A minibinder against a bacterial four-helix bundle protein

The starting design, a 64-residue minibinder, laid its β-sheet across a helix near the C-terminus of its target, a bacterial four-helix bundle protein. All structures and outcomes here were computed, and none rests on a binding measurement.

Target sequence: MKFKYEDLEIWQLSLRLIKVVHELLKKLPSDEKYDLVSQGKRAIVSVALNIAEGSGRHTSKDFSAFVNRAVTSLLEVDAVLKIAIVLGYLTQADCVSASSLIEREYFKLVAFDKSLRKNPKRPHNKM

Starting binder sequence: MEIFATEFLGAKINEKEITAEEAGEIIRDHEILGIYDTQHFYFIILAKETPDGDILVTLLEIEK

Structure prediction before any mutation:
Amino acid sequence: MKFKYEDLEIWQLSLRLIKVVHELLKKLPSDEKYDLVSQGKRAIVSVALNIAEGSGRHTSKDFSAFVNRAVTSLLEVDAVLKIAIVLGYLTQADCVSASSLIEREYFKLVAFDKSLRKNPKRPHNKM
Amino acid sequence: MEIFATEFLGAKINEKEITAEEAGEIIRDHEILGIYDTQHFYFIILAKETPDGDILVTLLEIEK
Repeated sequence: MKFKYEDLEIWQLSLRLIKVVHELLKKLPSDEKYDLVSQGKRAIVSVALNIAEGSGRHTSKDFSAFVNRAVTSLLEVDAVLKIAIVLGYLTQADCVSASSLIEREYFKLVAFDKSLRKNPKRPHNKM
Repeated sequence: MEIFATEFLGAKINEKEITAEEAGEIIRDHEILGIYDTQHFYFIILAKETPDGDILVTLLEIEK
């Protein structure tokens, strides 16, 4: 069975981000396994899970609330990576691909939310 | 607006690559809801009313 959220660009991009972010977090030292690594993995997975859960809500207003949670989780991912750079675990060069994908995901989520707000009684649209 | 100078690497809408000429036509045919200048991209959020009265919202991505 294929669910509607699987066709959303914001969902598909979040899966690419999960892969990229998980690979980056492998570069952190083992003493961060239960701290920054855990926090980053939880945050990036939460982006995807909020999109999926929101797509199951009955109204665009409810879906929008989950989209906003996905944005918040995405900002947490960005912050984890920036903290890792400050602590010397990663370089900015290490994060170029993730940074690019985070920018795309962020503005796709913003545009998707605007679509929900402008069409409150319509089905979800692909972006 | 001359956002389509030869200095950008490419443009996409709905994950489809488009030419600078196509991007210009799309922008002229839509309402601009926002323009965002970021580290890797220019982003333009566009809206257009469809004949059915729906508001189609799209994201134009221009890679720097």

The binder's Tyr36, Phe43 and Leu59 gathered around the target's Phe107. Its loop from Thr38 to His40 hydrogen-bonded to target Glu103, while its Glu15 and Glu61 formed salt bridges with target Arg104 and Lys108. This design served as the first lead. Every mutation below was in the binder, and residues numbered above 64 belong to the target.

The first variant changed glutamate 15 to lysine and aspartate 52 to glutamate. Glu15 had paired with Arg104 and Lys108, whereas Asp52 had no steady contact. The variant was predicted to bind far more weakly and could not be placed reliably. A lysine facing two positive side chains would plausibly turn attraction into repulsion.

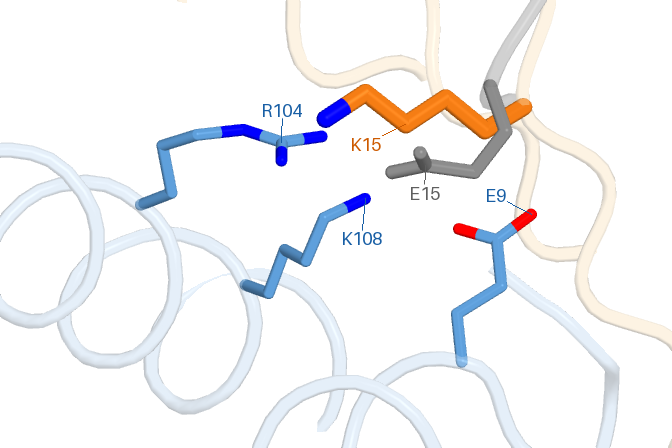
Glutamate 15 (gray) to lysine (orange), overlaid on the earlier pose, with target Glu9, Arg104 and Lys108 (blue). Dashes in these pictures mark polar contacts in a single prediction; only those that persist from model to model count as bonds in the text.

The second changed tyrosine 36 to valine and phenylalanine 41 to glutamine. Tyr36 had rested on Phe107, and Phe41 on Ser100 and Arg104. Predicted affinity decreased sharply, and no dependable binding mode emerged. Removing both rings probably left too little surface against the helix.

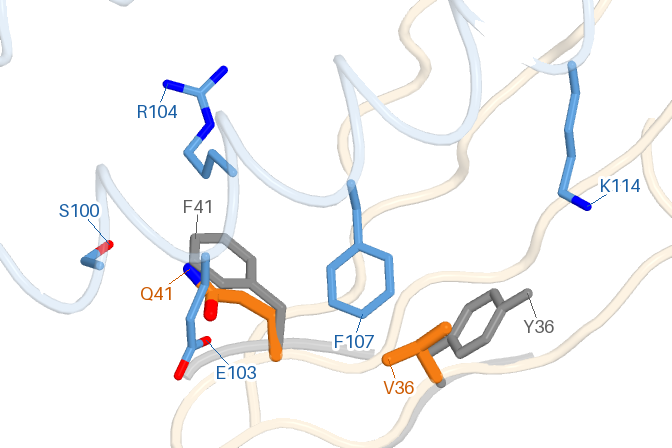
Tyrosine 36 to valine and phenylalanine 41 to glutamine, overlaid on the earlier pose near Ser100, Arg104 and Phe107.

Next came valine 57 to glutamine and glutamate 61 to histidine. Val57 had touched Ala111, Lys114 and Ser115, and Glu61 had bridged Arg104 and Lys108. The pair was predicted to be very harmful, leaving the binder's placement uncertain. Either a polar group in a packed site or the lost negative charge could have been responsible.

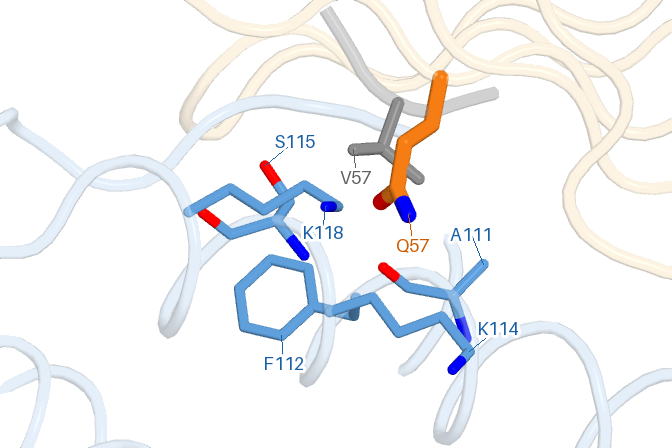
Valine 57 to glutamine, overlaid on the earlier pose near Ala111, Lys114 and Ser115.

The fourth variant changed phenylalanine 43 to tyrosine and isoleucine 45 to leucine. Phe43 had lain against Glu103, Arg104 and Phe107, and Ile45 against Val110, Ala111 and Lys114. It was predicted to bind more tightly and became the current lead. Tyr43 kept Phe107, Leu45 kept Ala111 and Lys114, and the binder's Phe8 newly met Lys108, Ala111 and Phe112. That added packing may explain the gain, which could not be assigned to either mutation.

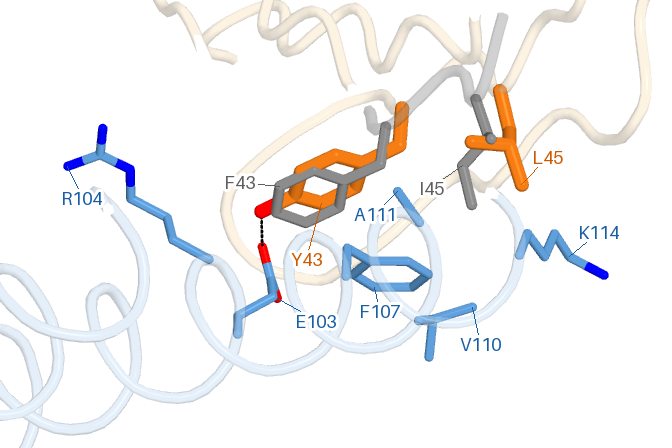
Phenylalanine 43 to tyrosine and isoleucine 45 to leucine, with Glu103, Phe107, Ala111 and Lys114.

Leucine 33 to arginine was then combined with isoleucine 55 to glutamate. Leu33 had only grazed Lys114 and Lys118, while Ile55 lay on Lys118 and made a backbone hydrogen bond to Asn119. Predicted affinity was essentially unchanged, so the lead stayed. Arg33 approached the like-charged Lys118, but Glu55 preserved both earlier interactions, probably because neither required isoleucine.

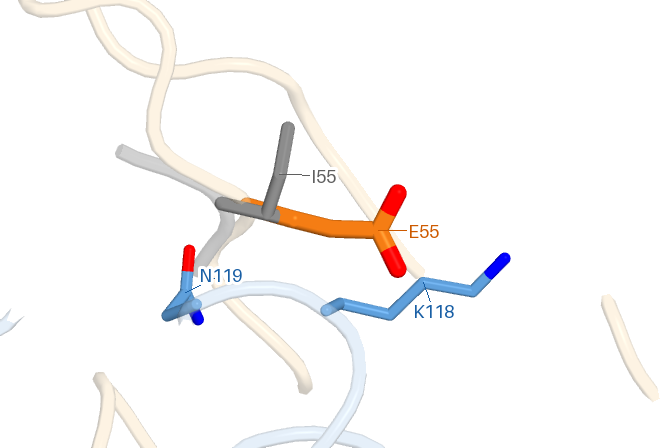
Isoleucine 55 to glutamate, with Lys118 and Asn119.

The sixth variant changed tyrosine 36 to phenylalanine, at the Phe107 contact, and leucine 45 to phenylalanine, where the side chain met Ala111 and Lys114. Much weaker binding was predicted, without a trustworthy arrangement of the two chains. A ring may have been too bulky at position 45, or the hydroxyl of Tyr36 may have mattered.

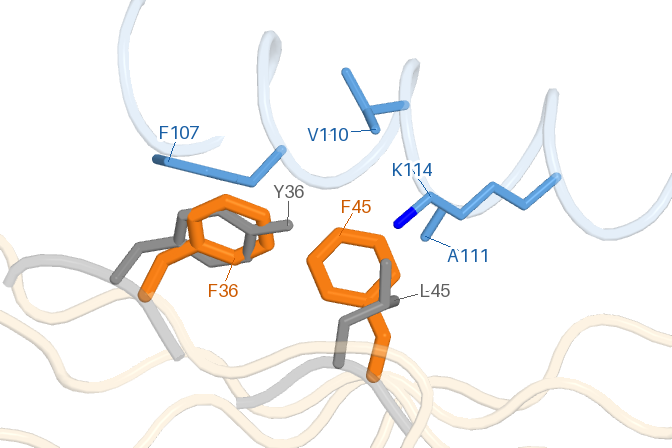
Leucine 45 to phenylalanine and tyrosine 36 to phenylalanine, with Phe107, Ala111 and Lys114.

Alanine 11 to tryptophan was paired with aspartate 54 to glutamate. Ala11, in a loop, had touched target Phe63, Phe112 and His124, and Asp54 had formed a salt bridge with Arg122. The mutations were predicted to be harmless but no help, and were not kept. Trp11 spread over target residues including Phe63, Leu116 and Pro123 and hydrogen-bonded to target Ser60. Glu54, however, lost the salt bridge, so the effects may have cancelled.

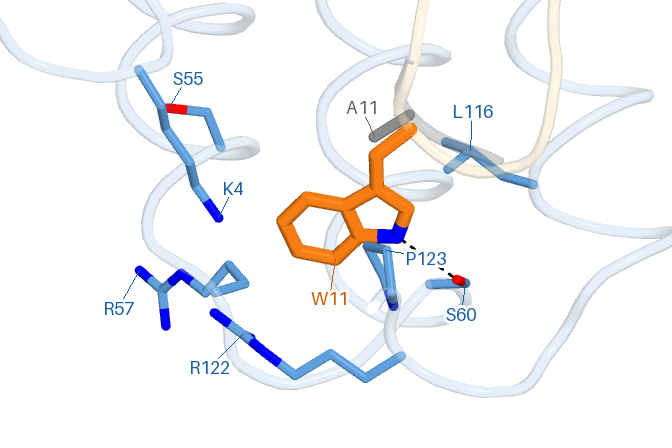
Alanine 11 to tryptophan, with target Ser55, Ser60, Leu116, Arg122 and Pro123.

The eighth variant changed alanine 11 to proline, in the same loop beside target Phe63, and isoleucine 13 to methionine. Ile13 had contacted the target's Leu8, Ile10 and Phe112. Predicted affinity increased, making this the current lead. Pro11 sat against target Phe63 and Arg122, Met13 additionally reached target Glu9, and the binder's Thr6 gained a hydrogen bond to Lys108. Proline may have stiffened the loop while the flexible methionine fitted the hydrophobic patch, though their contributions were not separated.

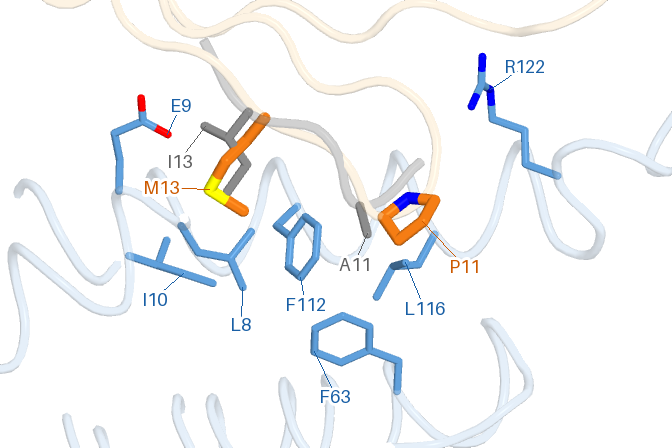
Alanine 11 to proline and isoleucine 13 to methionine, with target Leu8, Glu9, Ile10, Phe63 and Phe112.

Threonine 38 to valine and leucine 45 to lysine followed. Thr38 had hydrogen-bonded to Glu103 and touched Phe107, and Leu45 had contacted Ala111 and Lys114. This variant was predicted to bind much more weakly. The binder shifted, Val38 kept its packing without the hydrogen bond, and Lys45 scarcely reached Val110 and Ala111. Both the missing hydroxyl and a charge at a nonpolar position were plausible causes.

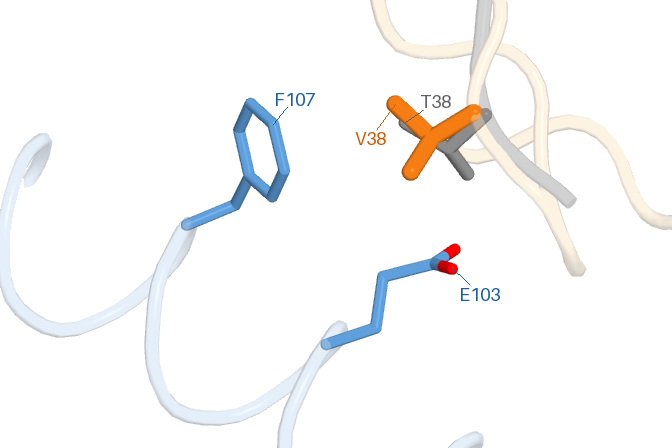
Threonine 38 to valine, with Glu103 and Phe107.

The tenth variant changed glycine 10 to tyrosine and leucine 59 to methionine. The backbone of Gly10 had hydrogen-bonded to Ser115, and Leu59 had lain on Phe107 and Lys108. Predicted affinity decreased, although the new tyrosine reached target Leu8, Phe63, Phe112 and His124, and Met59 added Ala111. The glycine's hydrogen bond gave way to one with Arg122, and the binder's Pro11 left target Phe63, suggesting a disturbed loop.

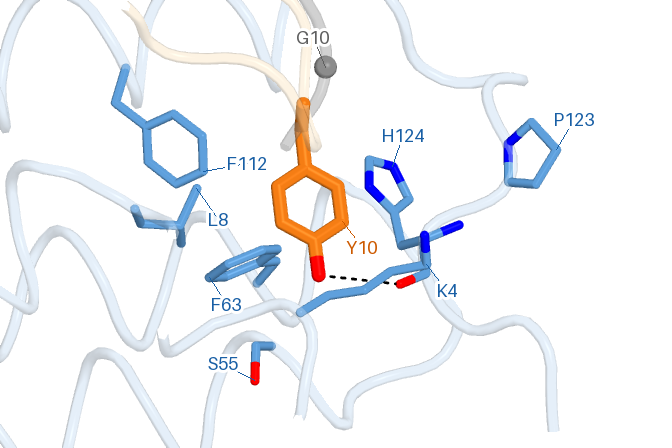
Glycine 10 to tyrosine, with the old binder overlaid on the new pose near target Leu8, Phe63, Phe112 and His124.

Leucine 33 to aspartate was tried with tyrosine 36 to isoleucine. Leu33 had been marginally in contact with Lys114 and Lys118, and Tyr36 had rested on Phe107. The combination was predicted to be strongly harmful, and no credible complex was obtained. Isoleucine may have covered Phe107 poorly, and aspartate, which is ill suited to β-strands, may have weakened the sheet.

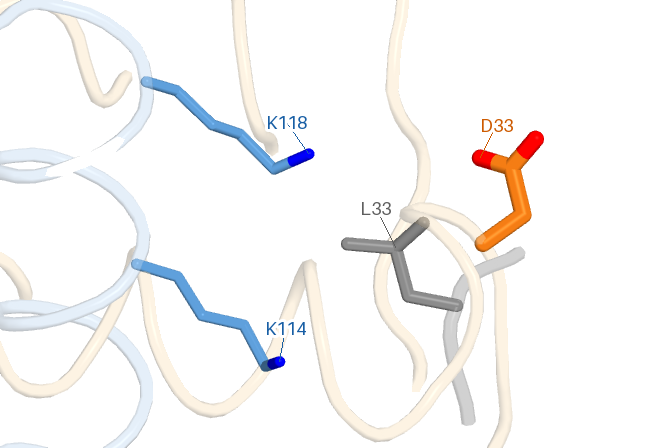
Leucine 33 to aspartate, overlaid on the earlier pose near Lys114 and Lys118.

The twelfth variant changed phenylalanine 8 to tyrosine and tyrosine 36 to phenylalanine. Phe8 had nestled among Lys108, Ala111, Phe112 and Ser115, while Tyr36 met Phe107. Predicted affinity decreased greatly. Tyr8 hydrogen-bonded to the backbone of Lys108 and Phe36 retained Phe107, but the binder's Pro11 lost target Phe63. These modest differences did not readily explain so large a drop.

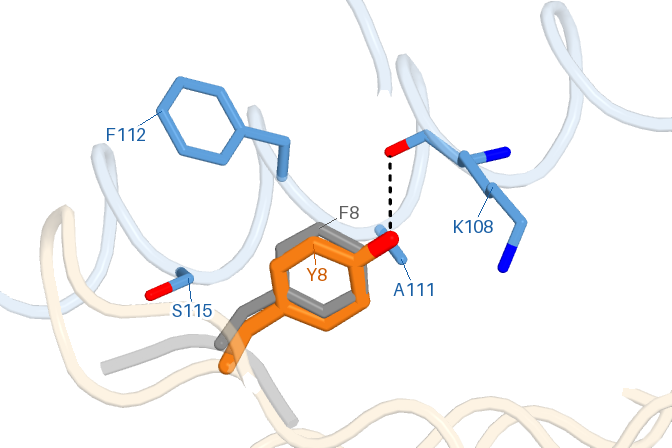
Phenylalanine 8 to tyrosine, with Lys108, Ala111, Phe112 and Ser115.

Tyrosine 43 to phenylalanine, a reversion, came with valine 57 to leucine. In the current lead, Tyr43 had hydrogen-bonded to Glu103 and touched Arg104 and Phe107, and Val57 had met Ala111 and Ser115. The pair was predicted to be helpful and was carried forward as the current lead. Phe43 kept the packing, Leu57 reached Lys114, Ser115 and Lys118, and the backbones of binder Gln39 and His40 bonded to Glu103. Leucine's longer reach may have helped, as may freeing Glu103 for the loop.

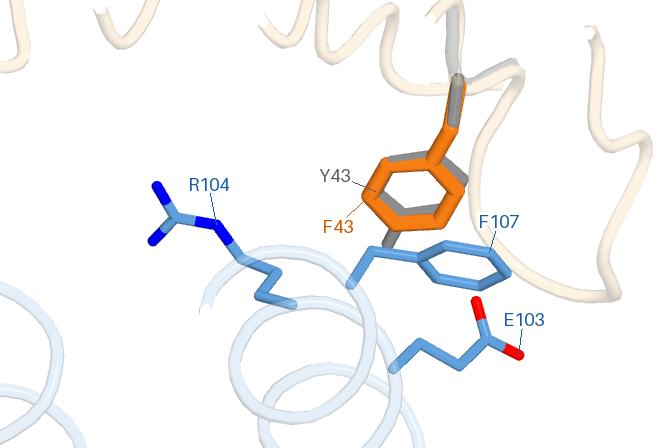
Tyrosine 43 to phenylalanine, with Glu103, Arg104 and Phe107.

The fourteenth variant changed asparagine 14 to serine and leucine 45 to isoleucine. Asn14 had brushed target Glu9, and Leu45 had contacted Lys114. Predicted affinity hardly moved, and the lead was retained. Both replacements reproduced the old contacts, suggesting that position 14 was peripheral and that either aliphatic isomer suited position 45.

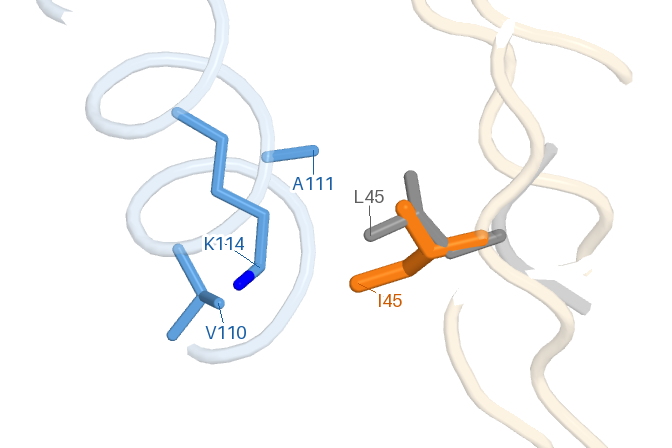
Leucine 45 to isoleucine, with Val110, Ala111 and Lys114.

Leucine 33 to aspartate was next combined with isoleucine 55 to tyrosine. Leu33 had skimmed Lys118, and Ile55 had engaged Lys118 and Asn119. The variant was predicted to bind far more weakly, with its position on the target unresolved. This second loss involving Asp33 cast suspicion on aspartate in that strand, although tyrosine's bulk could also have contributed.

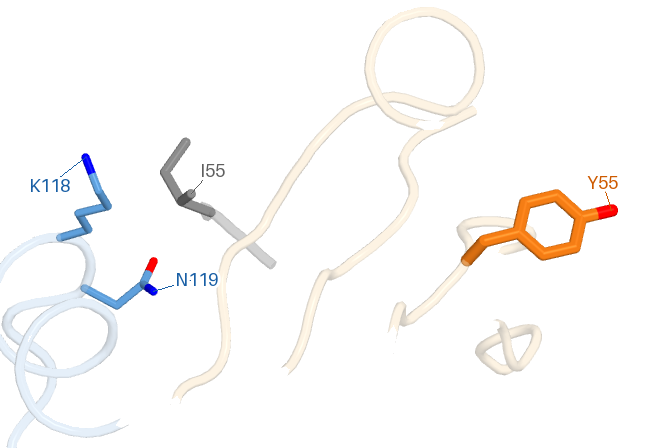
Isoleucine 55 to tyrosine, overlaid on the earlier pose near Lys118 and Asn119.

The sixteenth variant changed isoleucine 55 to methionine, beside Lys118 and Asn119, and leucine 59 to phenylalanine, over Phe107 and Lys108. It was predicted to bind more weakly. Both residues kept their partners, so the contacts offered no explanation. Since position 55 had tolerated glutamate and both replacements of Leu59 accompanied losses, a poorer fit at 59 seemed likelier.

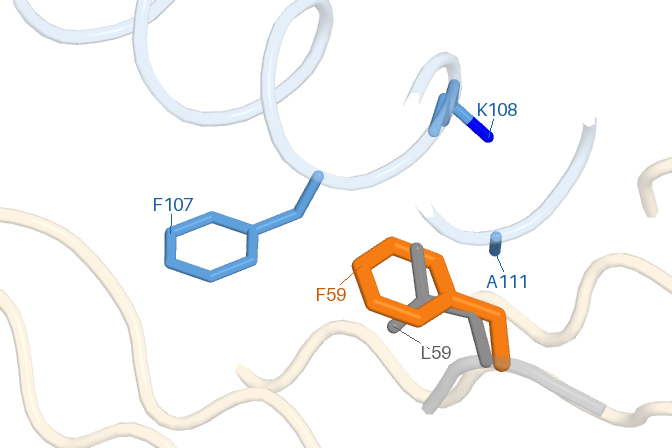
Leucine 59 to phenylalanine, with Phe107, Lys108 and Ala111.

Glutamine 39 to glutamate was paired with phenylalanine 41 to tyrosine. Gln39 had bonded to Glu103 through its backbone, and Phe41 had lain on Ser100 and Arg104. The mutations were predicted to be harmless, without displacing the lead. Tyr41 added a hydrogen bond to Ser100, while Glu39 kept the backbone bond but brought negative charge near Glu103, possibly offsetting any benefit.

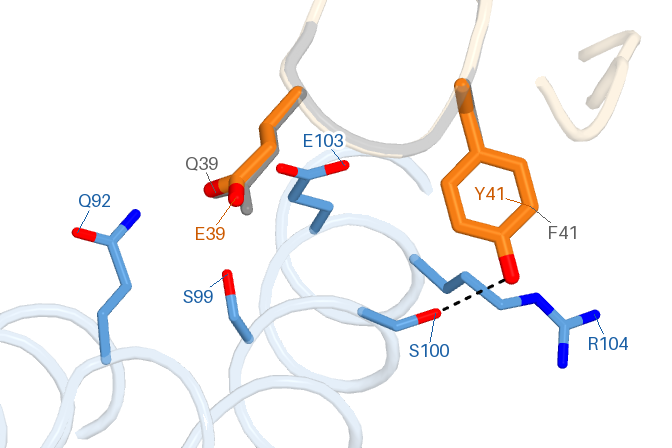
Phenylalanine 41 to tyrosine and glutamine 39 to glutamate, with Ser100, Glu103 and Arg104.

The eighteenth variant changed phenylalanine 8 to methionine and methionine 13 to phenylalanine. Phe8 had touched Lys108, Ala111 and Phe112, and Met13 the target's Leu8, Glu9, Ile10 and Phe112. Predicted affinity decreased steeply. Met8 lost Lys108, Phe13 lost target Leu8, and the binder's Pro11 moved off target Phe63. The patch around Phe112 apparently required particular shapes as well as hydrophobicity.

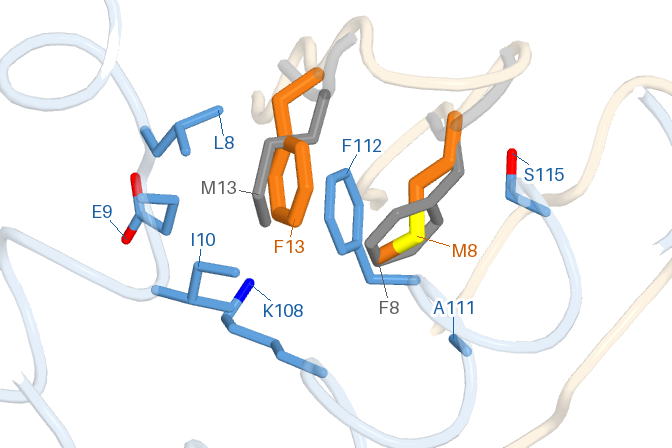
Methionine 13 to phenylalanine and phenylalanine 8 to methionine, with target Leu8, Ile10, Lys108 and Phe112.

Glutamate 15 to lysine was also tried with phenylalanine 41 to methionine. Glu15 had contacted target Glu9 and bridged Arg104 and Lys108, while Phe41 covered Ser100 and Arg104. The result was predicted to be severely harmful, and the model found no convincing fit. Charge reversal was again a likely cause, perhaps compounded by losing the ring.

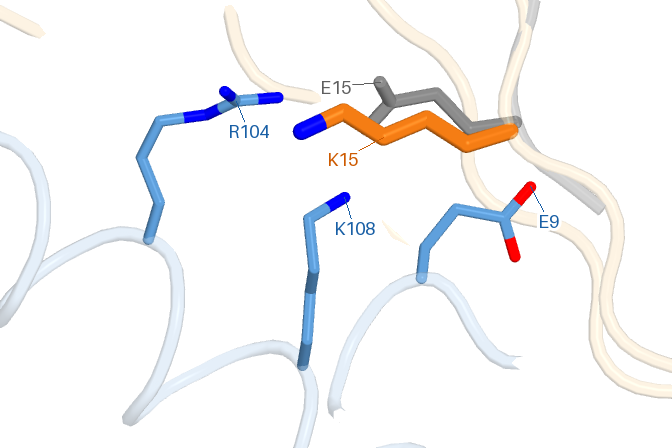
Glutamate 15 to lysine, overlaid on the earlier pose near target Glu9, Arg104 and Lys108.

The best design overall was the thirteenth variant, which had a confidently modelled interface and was predicted to bind far more tightly than the start. It retained alanine 11 to proline, isoleucine 13 to methionine, isoleucine 45 to leucine and valine 57 to leucine.

Final binder sequence: MEIFATEFLGPKMNEKEITAEEAGEIIRDHEILGIYDTQHFYFILLAKETPDGDILLTLLEIEK

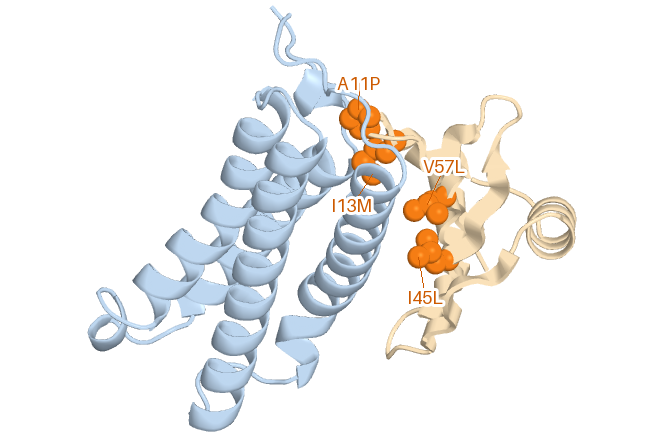
The final complex, with the target pale blue, the binder pale orange and side chains differing from the start as orange spheres.

Because mutations came in pairs, individual preferences remained inferences. The predictions favored a binder that covered target Phe107 with Tyr36, Phe43 and Leu59, and filled the patch around target Phe112 and Phe63 with Phe8, Pro11 and Met13, keeping glycine at 10. They favored an aromatic ring at 41, leucine or isoleucine at 45, and leucine at 57 against the aliphatic stems of Lys114 and Lys118. The favored polar anchors were binder Glu15 and Glu61 opposite Arg104 and Lys108, and Thr38 with its loop bonded to Glu103. The predictions argued against lysine at 15, aspartate at 33, lysine or phenylalanine at 45, and any tested replacement of the binder's Phe8, Tyr36 or Leu59. Close-fitting nonpolar side chains, flanked by acids that met the target's basic residues, were favored over added bulk.